# Side-chain replacements in a minibinder against a peroxiredoxin-like protein

The target is a peroxiredoxin-like family protein from Bacillales.

Target sequence: MNDFQLPDATGKMISIMDKLKDGPVILTFYRGGWCPYCNLELNAYQREFKEIQETGATLMAISPETPDASLSTKEKNELEFIVLSDEKNNVAKQFNLVFSMPDYLIEVYQQSGLDVAGHNGNEDWELPKPATFVIDTSGKIVFAEVNSDYTKRTEPSKVIEIASKY

Starting binder: SPSDFERRMVEKMKKLLKEFQKDGNYEEAKEKIKEIRKEIREQGSDGDILELAFDALMAVFARFEKMREILLEI

Structure prediction before any mutation:
Amino acid sequence: MNDFQLPDATGKMISIMDKLKDGPVILTFYRGGWCPYCNLELNAYQREFKEIQETGATLMAISPETPDASLSTKEKNELEFIVLSDEKNNVAKQFNLVFSMPDYLIEVYQQSGLDVAGHNGNEDWELPKPATFVIDTSGKIVFAEVNSDYTKRTEPSKVIEIASKY
Amino acid sequence: SPSDFERRMVEKMKKLLKEFQKDGNYEEAKEKIKEIRKEIREQGSDGDILELAFDALMAVFARFEKMREILLEI
């Protein structure tokens, strides 16, 4: 996989290749803190965070939200792992996860008053599919699960099992 | 362009939202949400668009505290 750097919720730039020197990386893409199912999955990872750390893996959650919105998501869910801001979905596009919302879907979001554009800091109306990857220290993807069904979630226990092998 | 099924499902979602905003009937909204989810899944499509439209509907309803509890059952 290609290297990338993204700001965390405080604006500090995080390099994936630097983190891979310390162990495998668990990379999970989510839509944003406005998404209730995303919050459920992030909280599930937080409940298992100590066990994840014991594998030597670094957990990094990525969304197209701005750093400020990402900080709000991190604080709301009391997350201790790294939360990255991928504005404009530049990294998510490299993973082939990004889709453009059709107008009728945008209309539902706008009618609801849910300010997705405000969370993302742009009017692109592009979102990543939820996905989780485990990347070994050589930068090889050794696990990938891409979920378009909002009710399907990657179980932290499965990711922990895979990460423990590296 | 969306299919007849896609148009019908999106119109059901919009109507459900408008009705709930007027009367706040949580039990009726819960049942209609279940019906919409069932119809989308019975179509047998990996229709990412309708699943995303349904997810958007759930995100809207999750803004209401009592609705969040109901959605966890779904």

All structures and effects on binding are computed estimates, untested by experiment.

## R63→F

The binder bearing R63→F is predicted to hold the target less well than the starting design. Helix 3 trades a positive charge for an aromatic ring, but neither design docks reliably, so contacts offer no explanation.

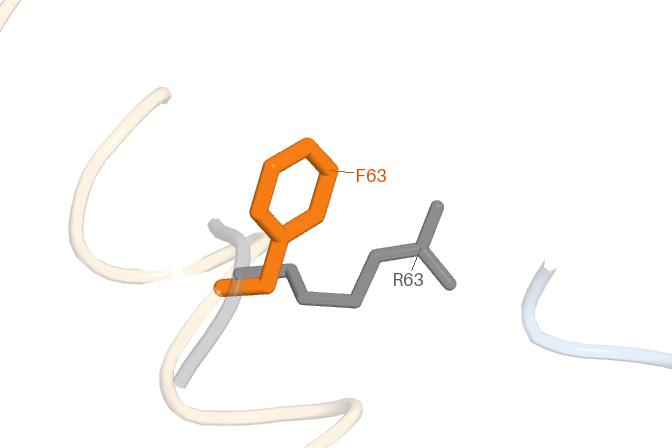
R63→F, with the old binder overlaid on the new pose, the old side chain gray and the new orange; target residues, elsewhere blue, are too distant to appear. Each close-up shows one of several predicted models, with close polar atoms joined by dashes; only those that persist from model to model count as bonds in the text.

## D55→W/A56→T

D55→W/A56→T is expected to leave the complex about as stable as before. A defined pose does emerge: in helix 3, W55 lies against target Y37, Y150 and T151, while T56 touches target W34 and hydrogen-bonds to R31 and Y109. These contacts bring no net advantage, and the starting design stays.

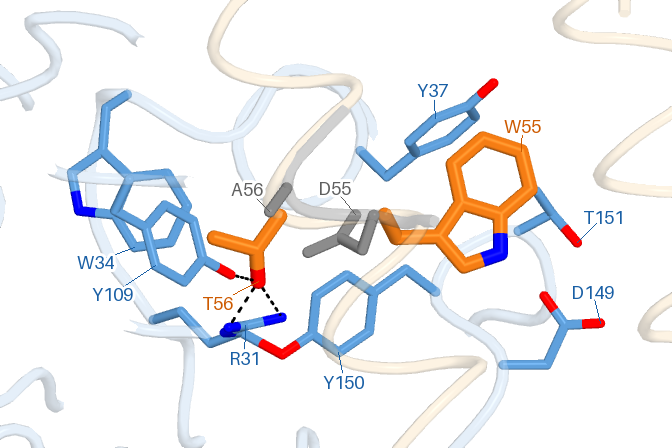
D55→W/A56→T among target R31, W34, Y37, Y109 and Y150.

## V10→F

The binder is changed by V10→F, with no net effect on predicted binding. Enlarging this hydrophobic side chain in helix 1 leaves the pose uncertain, and the replacement is dropped.

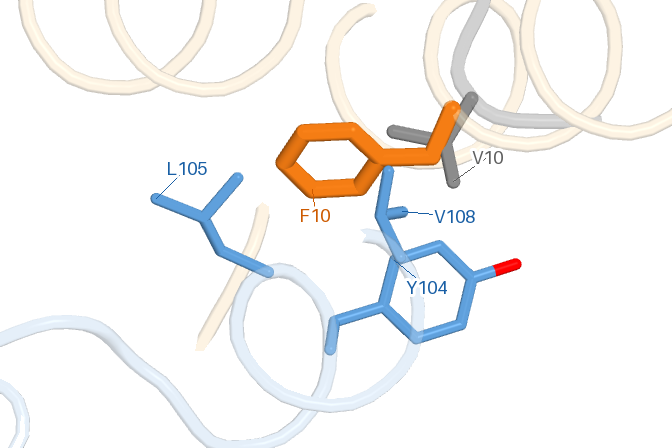
V10→F with target Y104, L105 and V108.

## E6→R/F54→P

The variant carrying E6→R/F54→P is modelled as binding less well than the starting design. It reverses a charge in helix 1 and puts proline in helix 3. Proline may disrupt that helix, but there is no reliable pose, and the two effects cannot be separated.

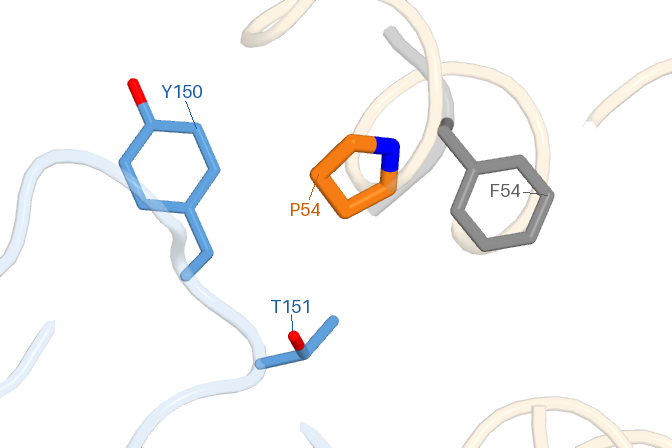
F54→P with target Y150 and T151.

## D48→E

D48→E is expected to strengthen the complex, and it gives the best design so far. The binder now adopts a defined pose, with E48 in helix 3 against target F99 and K129. Glutamate keeps the charge and adds a methylene group, which plausibly helps it reach the aromatic ring and the positive lysine.

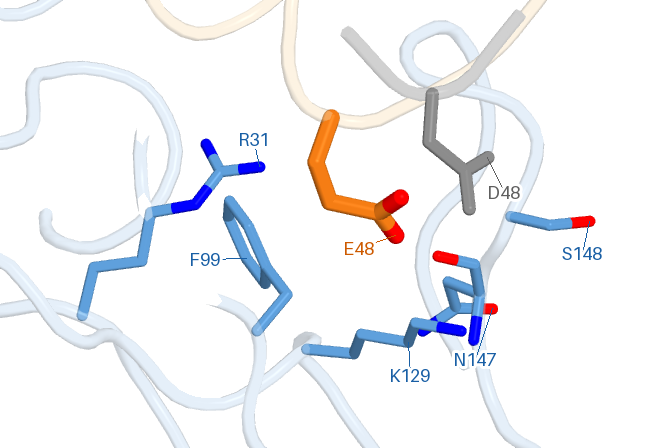
D48→E with target R31, F99 and K129.

## V10→I/D46→E

With V10→I/D46→E, predicted binding shows no net change. Binder I10 meets target Y104 as valine did. In a binder loop, D46 sat near the like-charged target D149, whereas E46 has no lasting contact. Any relief may be offset elsewhere, as salt bridges from binder K14 and E51 to target E107 and R153 disappear. Neither replacement is kept.

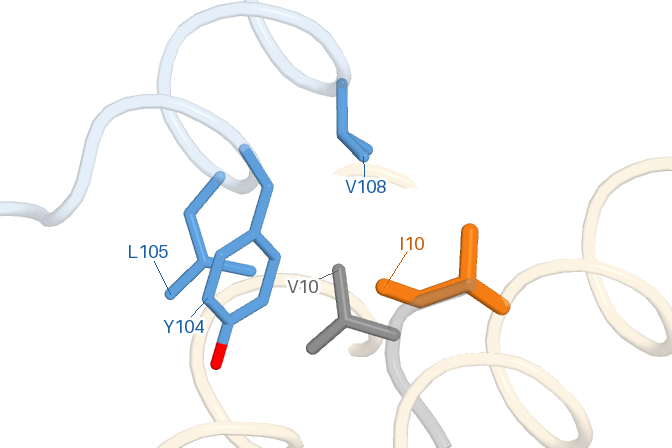
V10→I with target Y104, L105 and V108.

## L52→Q

The binder bearing L52→Q is predicted to attach less well than the best design so far. L52 in helix 3 nestles among target R31, W34, F99, L105, Y109 and L127, its backbone hydrogen-bonded to Y109. With glutamine the pose becomes uncertain, probably because a polar amide suits this largely hydrophobic pocket poorly.

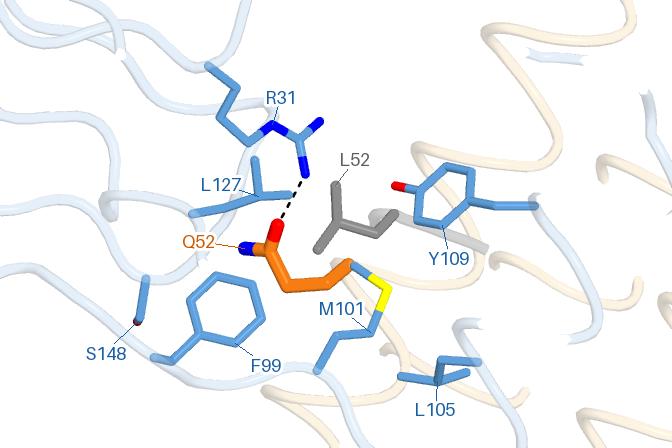
L52→Q among target F99, L105, Y109 and L127.

## R7→H/A53→S

R7→H/A53→S is expected to weaken the complex. Binder R7 in helix 1 rested on target Y104, and A53 in helix 3 grazed target L105; the variant has no dependable pose. Either histidine's shorter reach or serine's lower helix propensity could contribute.

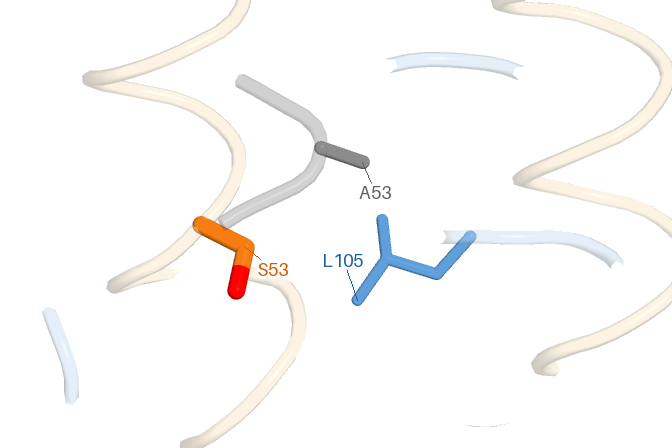
A53→S near target L105, with the variant overlaid on the earlier pose.

## K18→R/E48→R

The binder receives K18→R/E48→R, and predicted binding is impaired. Binder K18 only brushed target Q111, while E48 lay against target F99 and K129. The defined pose is lost. A positive charge beside K129 is a likely cause, although this variant does not isolate it.

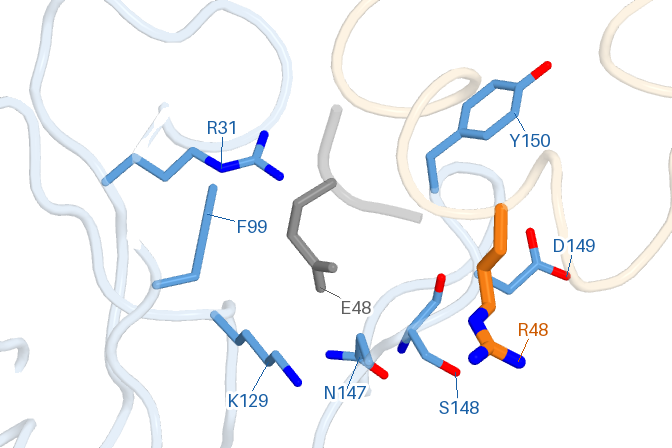
E48→R near target R31, F99 and K129, with the variant overlaid on the earlier pose.

## A53→L/D55→E

The variant with A53→L/D55→E is computed to bind about as well as the best design so far, and is not kept. Binder L53 reaches target L105 and V108, extending alanine's marginal contact. E55 preserves the salt bridge to target R31 but touches C35 instead of P36 and Y37. Lost salt bridges from binder K14 and E51 may cancel the gains.

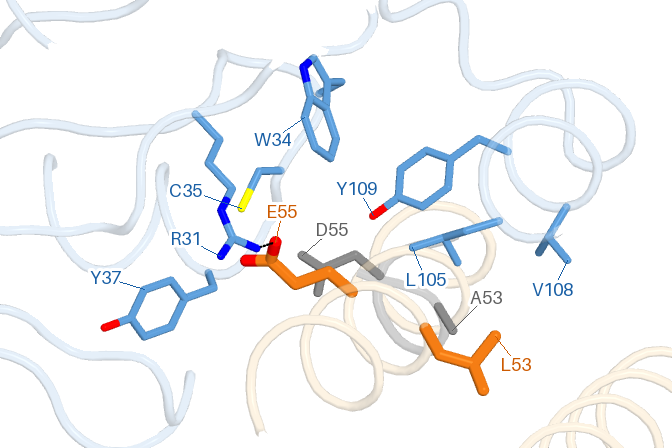
A53→L/D55→E with target R31, C35, L105 and V108.

## I49→Y/L52→I

I49→Y/L52→I is expected to loosen the complex. Binder I49 lay against target P102 and Y104, and L52 occupied the hydrophobic pocket; the variant cannot be placed reliably. Tyrosine may be too bulky, or β-branched isoleucine may fit the pocket poorly.

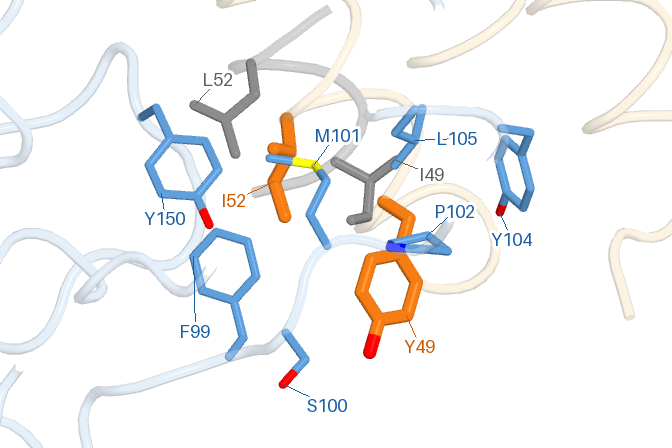
I49→Y/L52→I with target F99, P102, Y104 and L105.

## K14→L/S45→V

The binder is changed by K14→L/S45→V, and a large enhancement of predicted binding follows. Both replacements join E48 in the best design so far.

In helix 1, K14 formed a salt bridge with target E107 and touched V108. L14 gives up the bridge but lies against E107, V108 and Q111. Binder K18 now also rests on Q111, and binder Q21 hydrogen-bonds to that residue's backbone. Closer seating of helix 1 plausibly outweighs the lost charge pair. Loop position 45 has no persistent target contact before or after, though an indirect contribution remains possible.

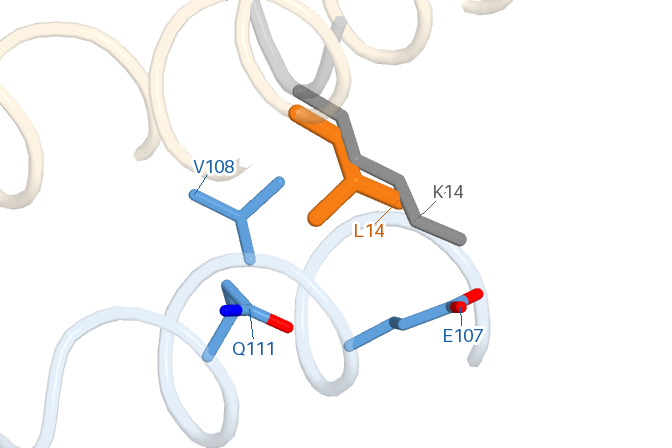
K14→L with target E107, V108 and Q111.

## E6→Q/V60→L

The binder bearing E6→Q/V60→L is predicted to hold the target far less well than the best design so far. Binder Q6 gains a glancing contact with target Y104, and L60 in helix 3 meets target S112 as valine did. However, binder L17 and K18 lose their contacts with target Q111, suggesting that the larger leucine may displace helix 1.

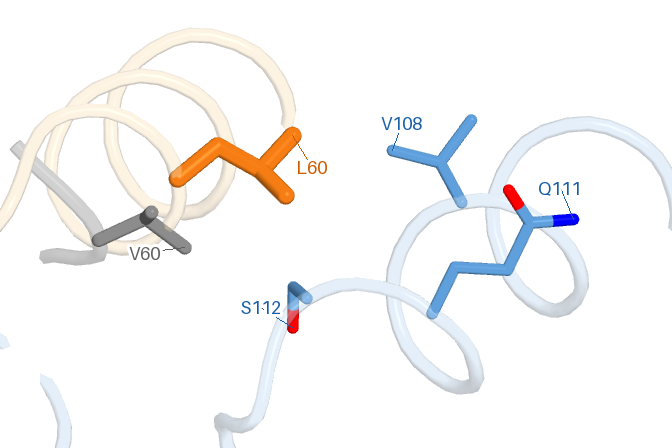
V60→L with target V108, Q111 and S112.

## M58→V

M58→V is expected to weaken the complex. In helix 3, valine touches target P36 and Y37 where methionine had no stable contact, but binder Q21 loses a hydrogen bond to target Q111. That loss, or valine's poorer helix propensity, may outweigh the added packing.

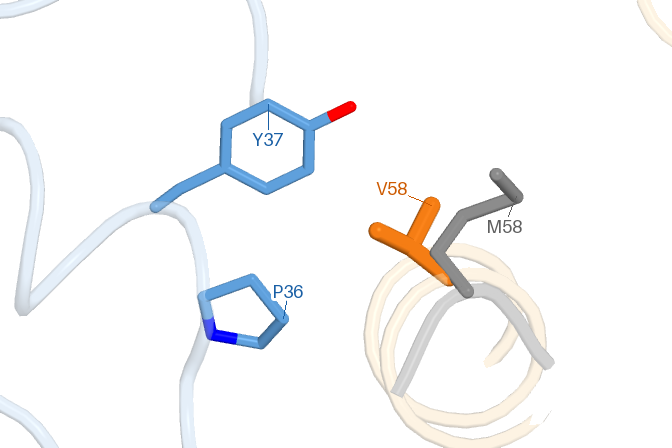
M58→V with target P36 and Y37.

## F54→R/V60→L

With F54→R/V60→L, predicted binding declines. Binder F54 lay against target Y150, whereas arginine finds no lasting partner. L60 touches target Q111 and S112, the pose shifts, and binder L14 and L17 lose contact with Q111. Both L60 variants thus disturb helix 1, although the lost aromatic contact could also matter here.

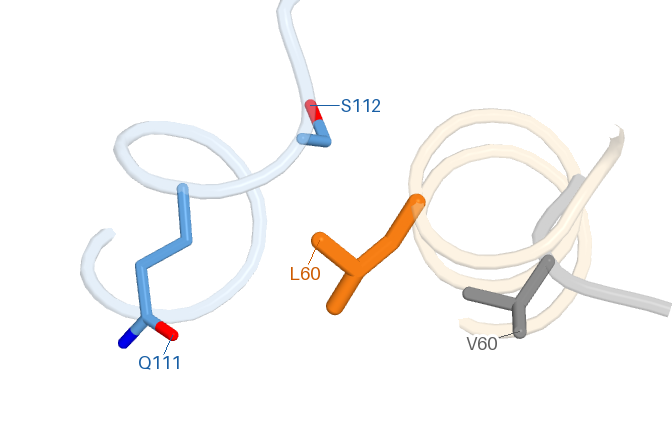
V60→L near target Q111 and S112, with the old binder overlaid on the new pose.

## E51→H

The variant carrying E51→H is modelled as binding far less well than the best design so far. In helix 3, E51 formed a salt bridge with target R31 and a hydrogen bond to the backbone of target Y150. Histidine makes neither, touching target S148 and D149, and helix 1 also loses contacts. New salt bridges elsewhere apparently fail to compensate.

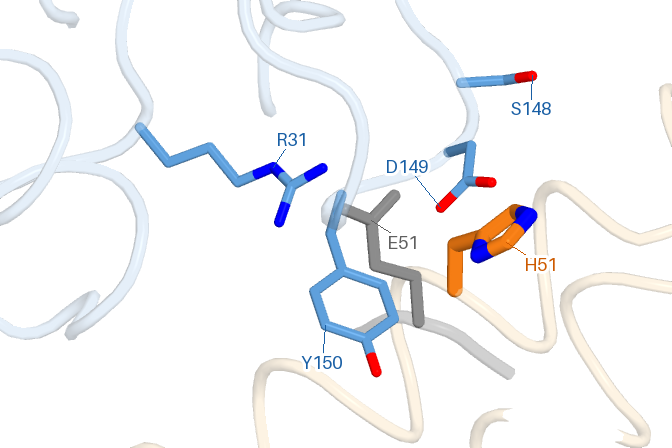
E51→H with target R31, S148, D149 and Y150.

## G47→Y/I49→V

G47→Y/I49→V is expected to weaken the complex greatly. The binder's loop residue G47 skimmed target S148, while tyrosine makes no sustained contact. Binder V49 retains target F99, P102 and Y104 and adds L105, yet binder K18 and Q21 release target Q111. Losing glycine's flexibility may alter how the helices sit, but the local contacts do not settle the cause.

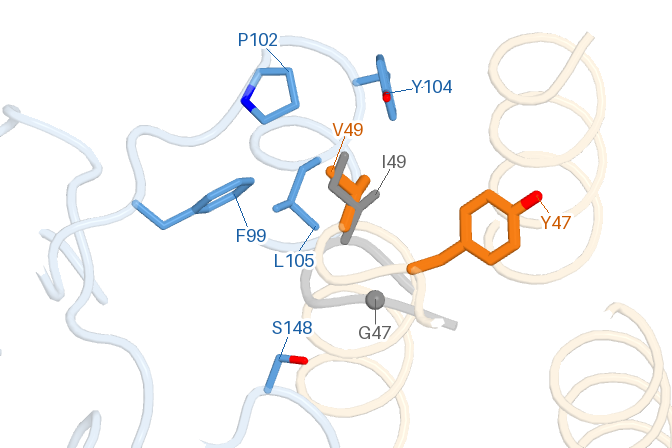
G47→Y/I49→V with target F99, P102, Y104, L105 and S148.

## E51→H/D55→T

The binder is changed by E51→H/D55→T, and predicted binding is greatly enhanced. Both replacements are kept.

The two original acids each formed a salt bridge with target R31. H51 instead lies along target S148, D149 and Y150, and T55 settles against target W34 and C35. Binder A62 gains a contact with target P36, and binder D46 no longer sits close to the like-charged D149.

Since H51 alone was strongly unfavorable, T55 makes the difference in this background. Its small, neutral side chain may suit the W34 surface and let helix 3 sit in a way that accommodates histidine. Whether T55 would help alone is unknown.

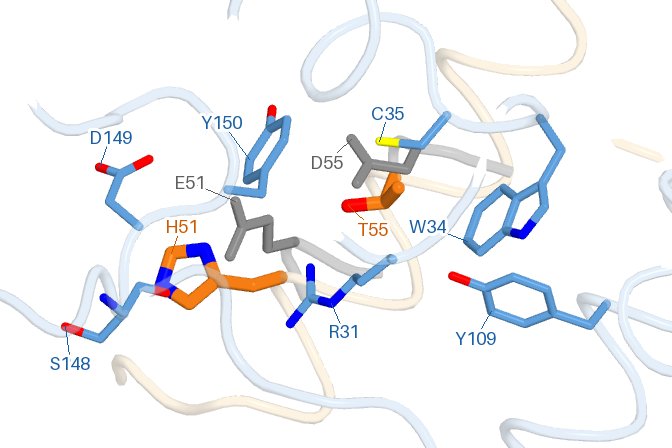
E51→H/D55→T with target R31, W34, C35, S148, D149 and Y150.

## D48→E/K14→L/S45→V/E51→H/D55→T

These replacements together give the best design overall, predicted to bind far better than the starting design and with a confidently modelled interface.

Final binder: SPSDFERRMVEKMLKLLKEFQKDGNYEEAKEKIKEIRKEIREQGVDGEILHLAFTALMAVFARFEKMREILLEI

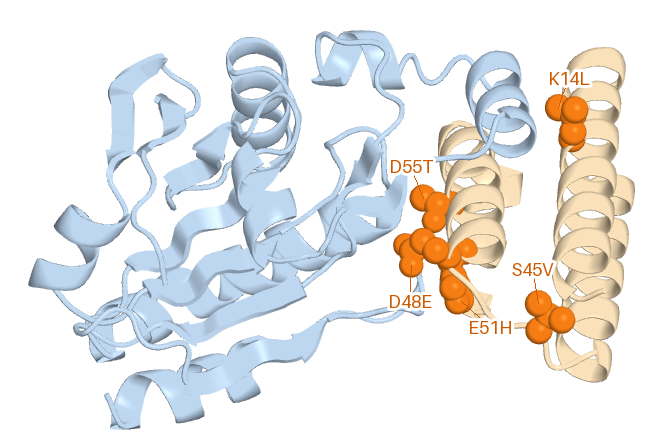
The whole final complex, with the target pale blue, the binder pale orange and the side chains that differ from the start as orange spheres.

The predictions favor an interface centered on binder helix 3. They prefer leucine at 52 against target F99 and L105, and glutamate at 48, which in the final design touches target F99 and K129 and forms a salt bridge with R31. Histidine at 51 is favored when paired with threonine at 55. Hydrophobic I49, F54 and V60 are worth retaining, though the evidence comes from paired replacements. On helix 1, the favored arrangement places nonpolar L14 and L17, with hydrogen-bonding Q21, around target Q111.

The predictions disfavor a polar amide at binder position 52, valine at 58, and H51 alongside D55. Paired replacements also caution against arginine at 48, proline or arginine at 54, and extra bulk at 47, 49 or 60. New contacts elsewhere repeatedly fail to improve predicted binding when helix 1 loses part of its hold on target Q111.